User: The target is bacterial thioredoxin: MVQLTRENFDEEVTEAVGRVLVDFWGPGCGPCRVMESVLEAVAARHPEVKVAQLDVAEHPDIAWAFRIVSVPTLLLFRDGVPVGEIVGAVPASRVEKLLAAA
The starting binder is a nanobody: EVQLVESGGGLVQAGGSLRLSCAASGFPVSSGTTYWYRQAPGKEREWVAAINRKGRTTYADSVKGRFTISRDNSKNTVYLQMNSLKPEDTAVYYCNVFRLGSNGYYEMYWGQGTQVTVSS

Modelled complex:
């Protein structure tokens, strides 16, 4: 999975073509580890979708800009546009539904 | 001082056209991605169109073929040309810009919004 920073966020997300699924996570977050496992499974089934992660403790500016108020939160971007959101840890089937709707 | 100011909204008959402007001051508008959103009374805000730093444009399905986003760097302004307007396009339209600021942190700026009302 792609690790997002201030240096690569525009290249990997807002300027990327196609779907990018961004996992906003933080240290000391048990449900975030659950979502990481879910996302590894989803990424394996969807090689066409870029799956990326952003540490909200290291990049609070990006998290704040997209109104991330709790972790884990998934944002789905399509062609650089935020088009969907899931708050909290969810099963892979919920993530699959988000991808299908975009 | 950073500002985004929307203009160009108003009352128009169905089938008509409007052009919205999002004028930026305090930073180059081309330094970030500009989004247009809209919010109708009693509805959640929805995304409409975007233009990124490289000039690539993206549109919501509900407006494809009718709306065109563009950027004029010499005027530091992003436009939303809205053609074939329908009553369901009635909303407050907001622009925002997501960019890496000169301080090294990302910022997201919002305009105040401009009202578009489409009468049948």
């Amino acid at each position: 999975m792609v690790q997002l920073t201030r240096e690569n966020f525009d290249e990997e997300v807002t300027e990327a073509v196609g779907r990018v699924l961004v996992d906003f996570w933080g240290p000391g977050c048990g449900p975030c580890r659950v979502m990481e496992s879910v996302l590894e499974a989803v990424a394996a089934r969807h090689p066409e979708v870029k799956v990326a992660q952003l540490d909200v403790a290291e990049h609070p500016d990006i998290a704040w800009a997209f109104r991330i108020v709790s972790v884990p939160t998934l944002l789905l971007f399509r062609d650089g546009v935020p088009v969907g959101e899931i708050v909290g840890a969810v099963p892979a089937s919920r993530v699959e539904k988000l991808l299908a709707a975009a | 001082e950073v500002q985004l100011v929307e203009s160009g909204g108003g009352l128009v008959q169905a089938g008509g056209s409007l052009r919205l402007s999002c004028a930026a001051s305090g930073f180059p508008v081309s330094s970030g991605t500009t989004y247009w959103y809209r919010q109708a009374p009693g509805k959640e805000r929805e995304w409409v169109a975007a233009i990124n730093r490289k000039g690539r444009t993206t549109y919501a399905d509900s407006v494809k073929g009718r709306f065109t986003i563009s950027r004029d760097n010499s005027k530091n302004t992003v436009y939303l040309q809205m053609n074939s307007l329908k009553p369901e396009d009635t909303a407050v339209y907001y622009c925002n810009v997501f960019r890496l600021g000169s301080n090294g942190y990302y910022e997201m700026y919002w305009g105040q919004g401009t009202q578009v009302t489409v009468s049948s």
Where does it sit, numbering each chain sequentially?

Advisor: Across the target's helical F9, D10, T14, E15, D61, I62, A65 and F66, the strand V81 to V83, and nearby loops. Every structure and outcome here is computed rather than measured. Each variant is compared with the parent, the best design so far.

User: Binder Y35 in CDR1 hydrogen-bonds to the target's G80 backbone and packs against V81 and P82. Y106 in CDR3 contacts target R6, F9, D10, D61 and I62. Do Y35H and Y106L make a better or worse binder?

Advisor: Worse, by prediction. The nanobody docks differently, with H35 by target A57, E58 and P60, and L106 against V56 and I68 to V71. Either tyrosine may help anchor the original pose.

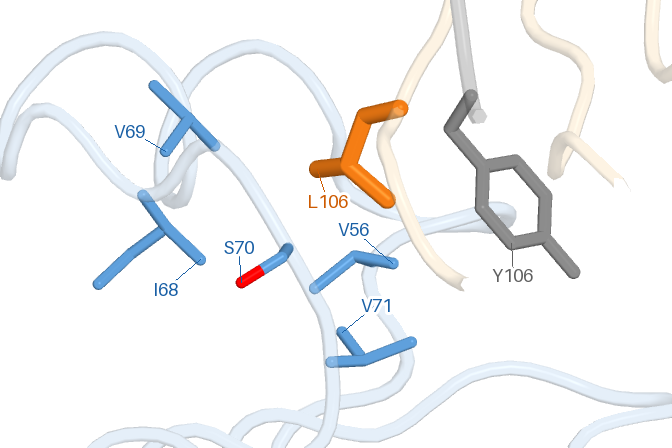
Y106L by target V56 and I68 to V71, parent overlaid on the variant's pose, with the old side chain gray, the new orange and target residues blue. The close-ups each come from a single predicted structure, whose polar contacts are dashed; the discussion ignores those that don't recur across predictions.

User: T58 in CDR2 hydrogen-bonds to the target's D79 backbone and touches V81. Is binding impaired by T58W with Y106N?

Advisor: Yes, severely in the model, and no reliable pose emerges. Tryptophan may crowd the target, or asparagine may miss the ring's packing.

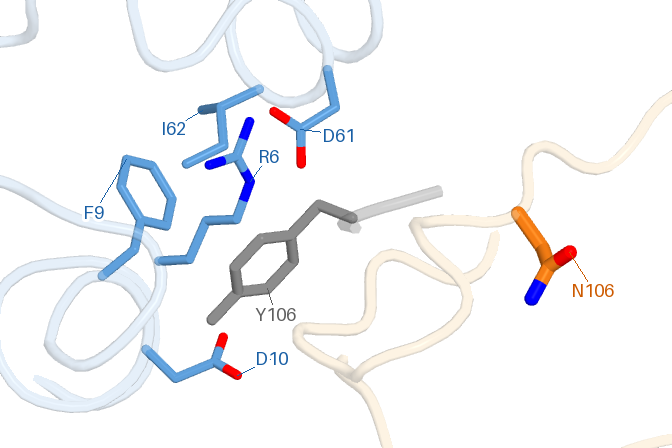
Y106N overlaid on the parent's pose, by target R6, F9, D10 and I62.

User: G104 in CDR3 grazes target R6. True or false: Y35F with G104D weakens binding.

Advisor: True, it is predicted to be far weaker, with no dependable placement. Losing the tyrosine hydroxyl or the glycine's flexibility could be responsible.

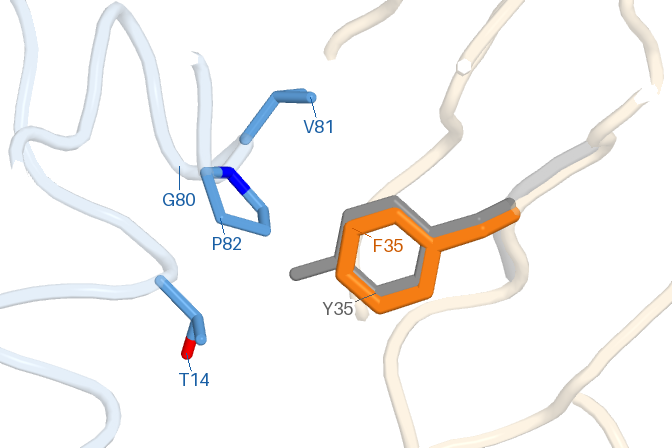
Y35F near target G80, V81 and P82.

User: Y35 and T58 both touch target V81. Does Y35H with T58H reduce binding?

Advisor: Yes, predicted binding drops sharply and the pose is uncertain. Polar histidines may be poor partners for that valine.

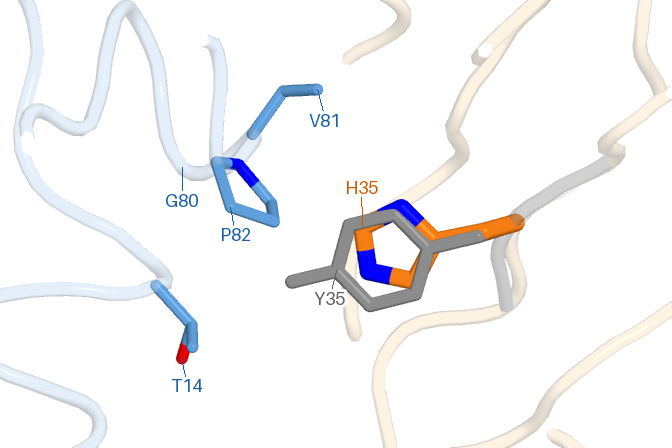
Y35H overlaid on the parent's pose, by target G80, V81 and P82.

User: T33 in CDR1 only brushes target T14, as G104 does R6. Is T33Q with G104S worth it?

Advisor: Probably not; binding is predicted to fall steeply, without a convincing pose. Such faint contacts don't explain the loss.

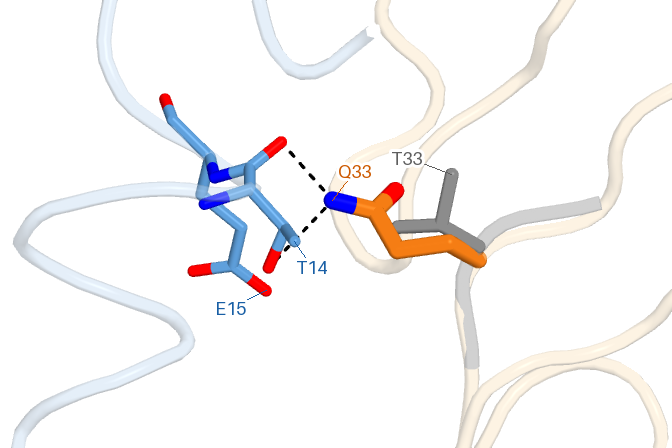
T33Q near target T14 and E15.

User: F98 in CDR3 rests on target F9, T14, A65 and F66. Characterise the outcome of F98W.

Advisor: Impaired binding, as modelled. W98 keeps those contacts, reaches target I62 and hydrogen-bonds to D10, but binder Y35 loses target P82. The larger ring may nudge the nanobody out of its fit.

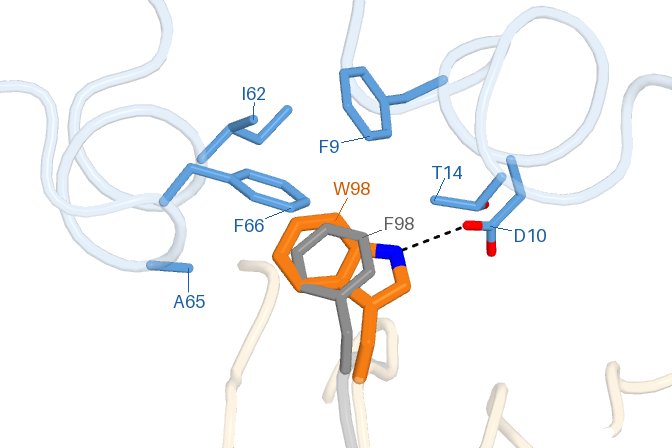
F98W among target F9, D10, T14, I62, A65 and F66.

User: In CDR3, L100 has no steady contact, and Y105 lies against target R6 and D61. Better or worse with L100R and Y105K?

Advisor: Much better, by prediction, and this becomes the parent. R100 forms a salt bridge with target E7, packs against R6 and hydrogen-bonds to its backbone. K105 keeps only D61. The new charge pair is a plausible cause, though the swaps come together.

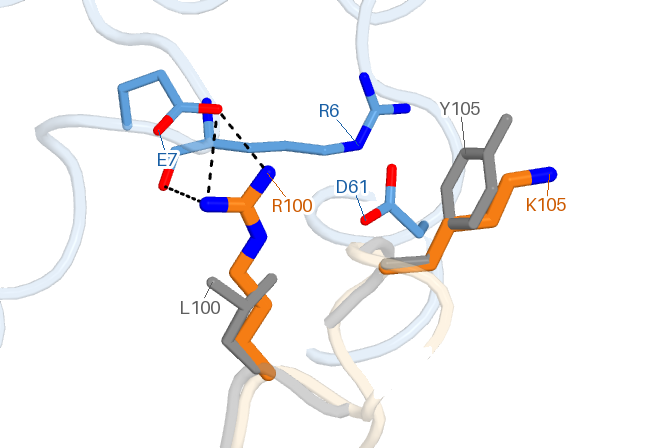
L100R and Y105K by target R6, E7 and D61.

User: T58 now rests on target D79, while R100 holds R6 and E7. Is binding impaired by T58S with R100G?

Advisor: Yes, heavily in the model, leaving no trustworthy pose. Glycine cannot form the salt bridge, and serine's missing methyl may also matter.

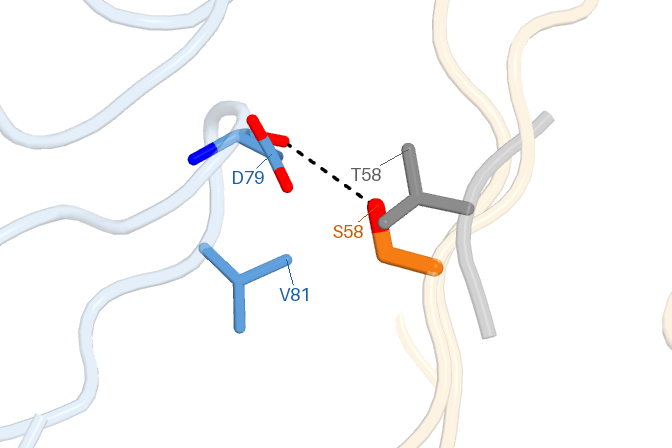
T58S near target D79 and V81.

User: In CDR2, N52 packs against target E15 and K54 skims it. True or false: N52G with K54Y weakens binding.

Advisor: True, it is expected to be much weaker. Y54 lies against E15, but G52 hardly reaches it. Binder R53 trades its E15 salt bridge for a backbone hydrogen bond, and Y106 loses target D10. Removing polar and positive groups probably suits this acidic patch poorly.

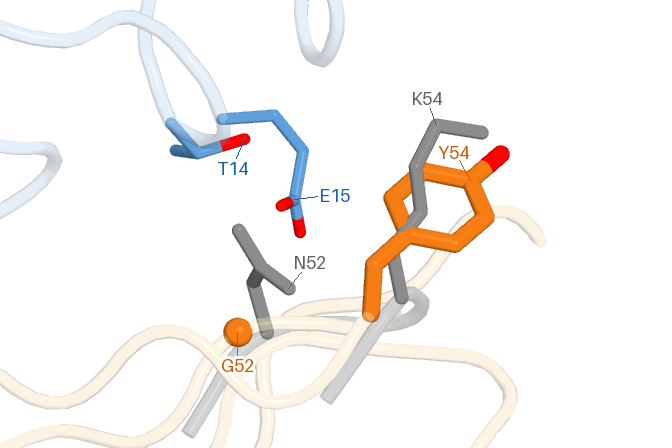
N52G and K54Y beside target T14 and E15.

User: R100 and Y106 both hydrogen-bond to the target's R6 backbone. Does R100N with Y106H reduce binding?

Advisor: Yes, greatly, by prediction. N100 loses target E7 and only grazes R6 and D10. H106 keeps several contacts but loses F9 and the R6 hydrogen bond. Both side chains may be too short.

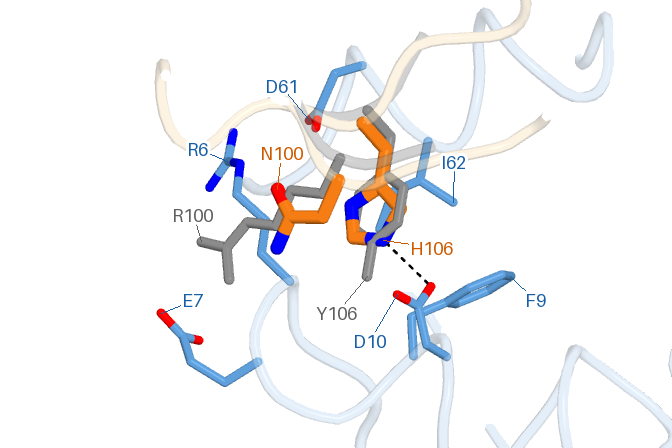
R100N and Y106H by target R6, E7, F9, D10 and I62.

User: Is R100Y alone worth it, given the arginine's contacts with target R6 and E7?

Advisor: Probably not; a large fall in binding is predicted. Y100 still packs against R6, but the salt bridge and hydrogen bond vanish. Bulk apparently cannot replace arginine's charge and hydrogen bonding.

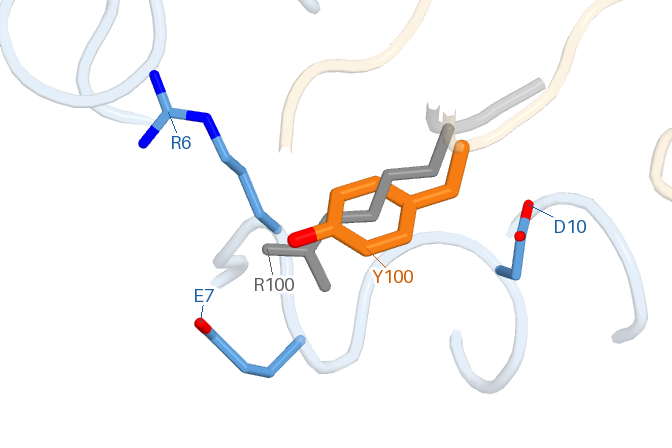
R100Y near target R6, E7 and D10.

User: Back to N52, against target E15. Characterise the outcome of N52T.

Advisor: Improved predicted binding, making this the parent. T52 hydrogen-bonds to E15, as do the backbones of binder R53 and K54, and K54 forms a salt bridge with target E11. That seems to outweigh R53 losing its E15 salt bridge and D10 packing, and Y106 its D10 hydrogen bond. The short hydroxyl side chain may help the loop cradle E15.

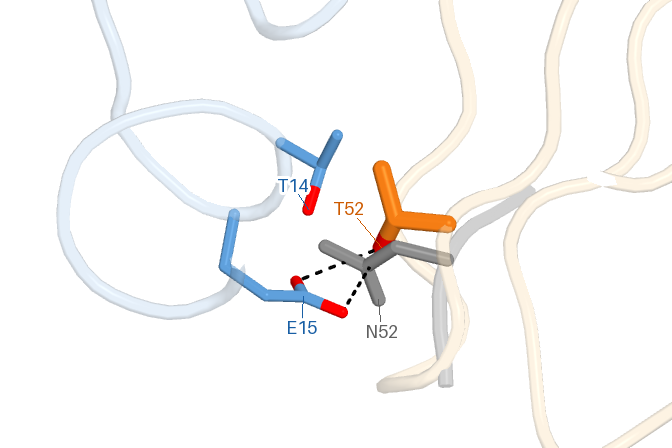
N52T beside target T14 and E15.

User: K105 touches target D61. Better or worse with K105Y?

Advisor: Neither; predicted binding stays comparable, so the parent keeps K105. Tyrosine regains target R6 to no clear benefit, which suggests L100R drove the earlier gain.

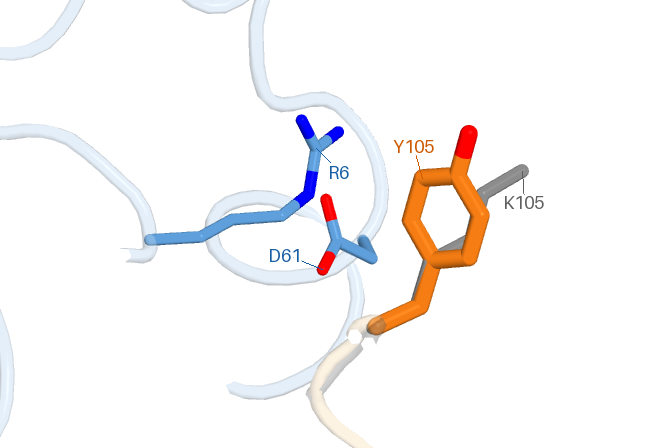
K105Y by target R6 and D61.

User: Y35 still contacts target G80, V81 and P82, and K105 touches D61. Is binding impaired by Y35I with K105Y?

Advisor: Not at all; the model has it enhanced, and both swaps enter the parent. I35 touches only V81, and Y105 meets R6 and D61. In the binder's framework, W47 gains target V83, and R45 no longer sits near the like-charged target R67. Since K105Y alone changes little, Y35I likely deserves the credit, perhaps because a compact hydrophobic side chain lets the framework settle against the strand.

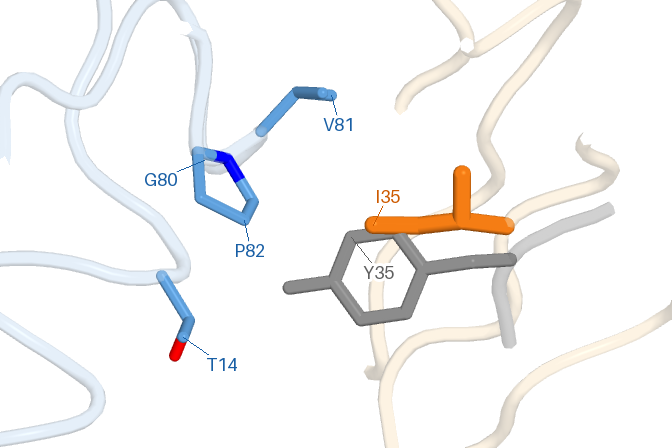
Y35I near target G80, V81 and P82.

User: A50 in CDR2 brushes target V81, and Y105 lies against R6 and D61. True or false: A50Y with Y105T weakens binding.

Advisor: True, predicted binding is far weaker, with no settled pose. Tyrosine may not fit beside V81, or threonine may be too short to reach D61.

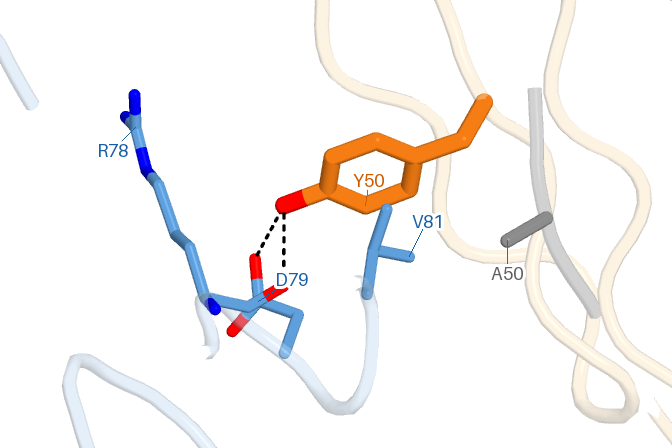
A50Y near target R78, D79 and V81.

User: T33 grazes target T14, and Y106 contacts R6, F9, D61 and I62. Does T33D with Y106P reduce binding?

Advisor: Yes, drastically by prediction, and the pose is unresolved. Proline lacks the aromatic ring and backbone NH, while aspartate adds negative charge near an acidic helix. Either could hurt.

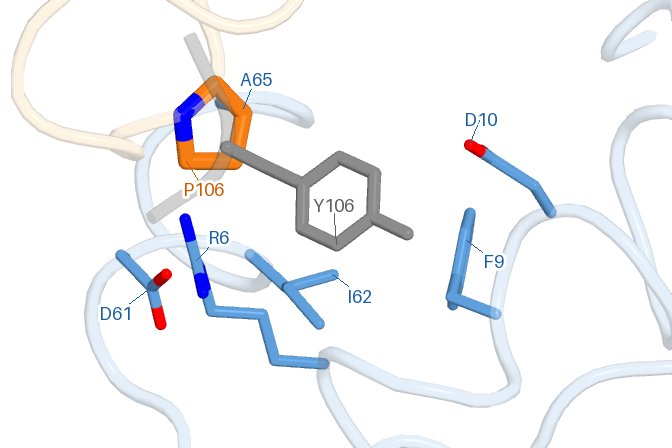
Y106P by target R6, F9, D61 and I62.

User: Which design is best overall?

Advisor: The one with Y35I, N52T and L100R, with Y105 restored. It has a confidently modelled interface and far better predicted binding than the start: EVQLVESGGGLVQAGGSLRLSCAASGFPVSSGTTIWYRQAPGKEREWVAAITRKGRTTYADSVKGRFTISRDNSKNTVYLQMNSLKPEDTAVYYCNVFRRGSNGYYEMYWGQGTQVTVSS

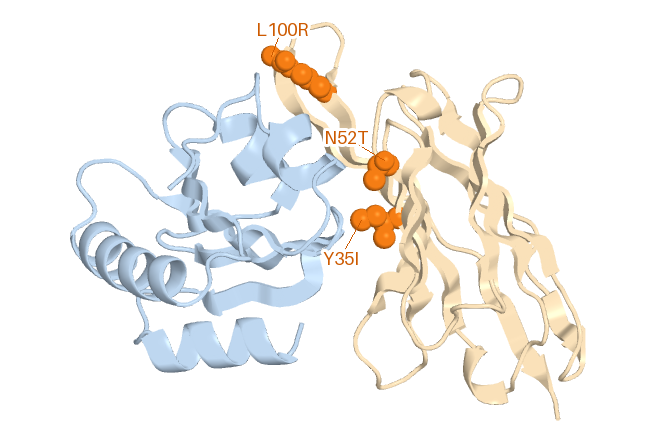
The final complex, target pale blue and binder pale orange, with side chains that differ from the start as orange spheres.

User: What does this target want from a binder?

Advisor: The predictions favor hydrophobic packing flanked by polar partners for the target's acids. In CDR3, that means binder F98 on target F9, A65 and F66, M108 beside it, Y106 against R6, F9 and I62, and arginine at 100 reaching E7. Position 105 accepts tyrosine or lysine. In CDR2, they favor T52 hydrogen-bonding to target E15 and R53 pairing with D10. Target V81 suits compact I35 alongside W47.

They disfavor tryptophan at binder position 98 and losing the arginine at 100. Replacing Y106, T58, T33 or G104, or enlarging A50, also fares badly, but only paired swaps test these, so the individual blame is uncertain.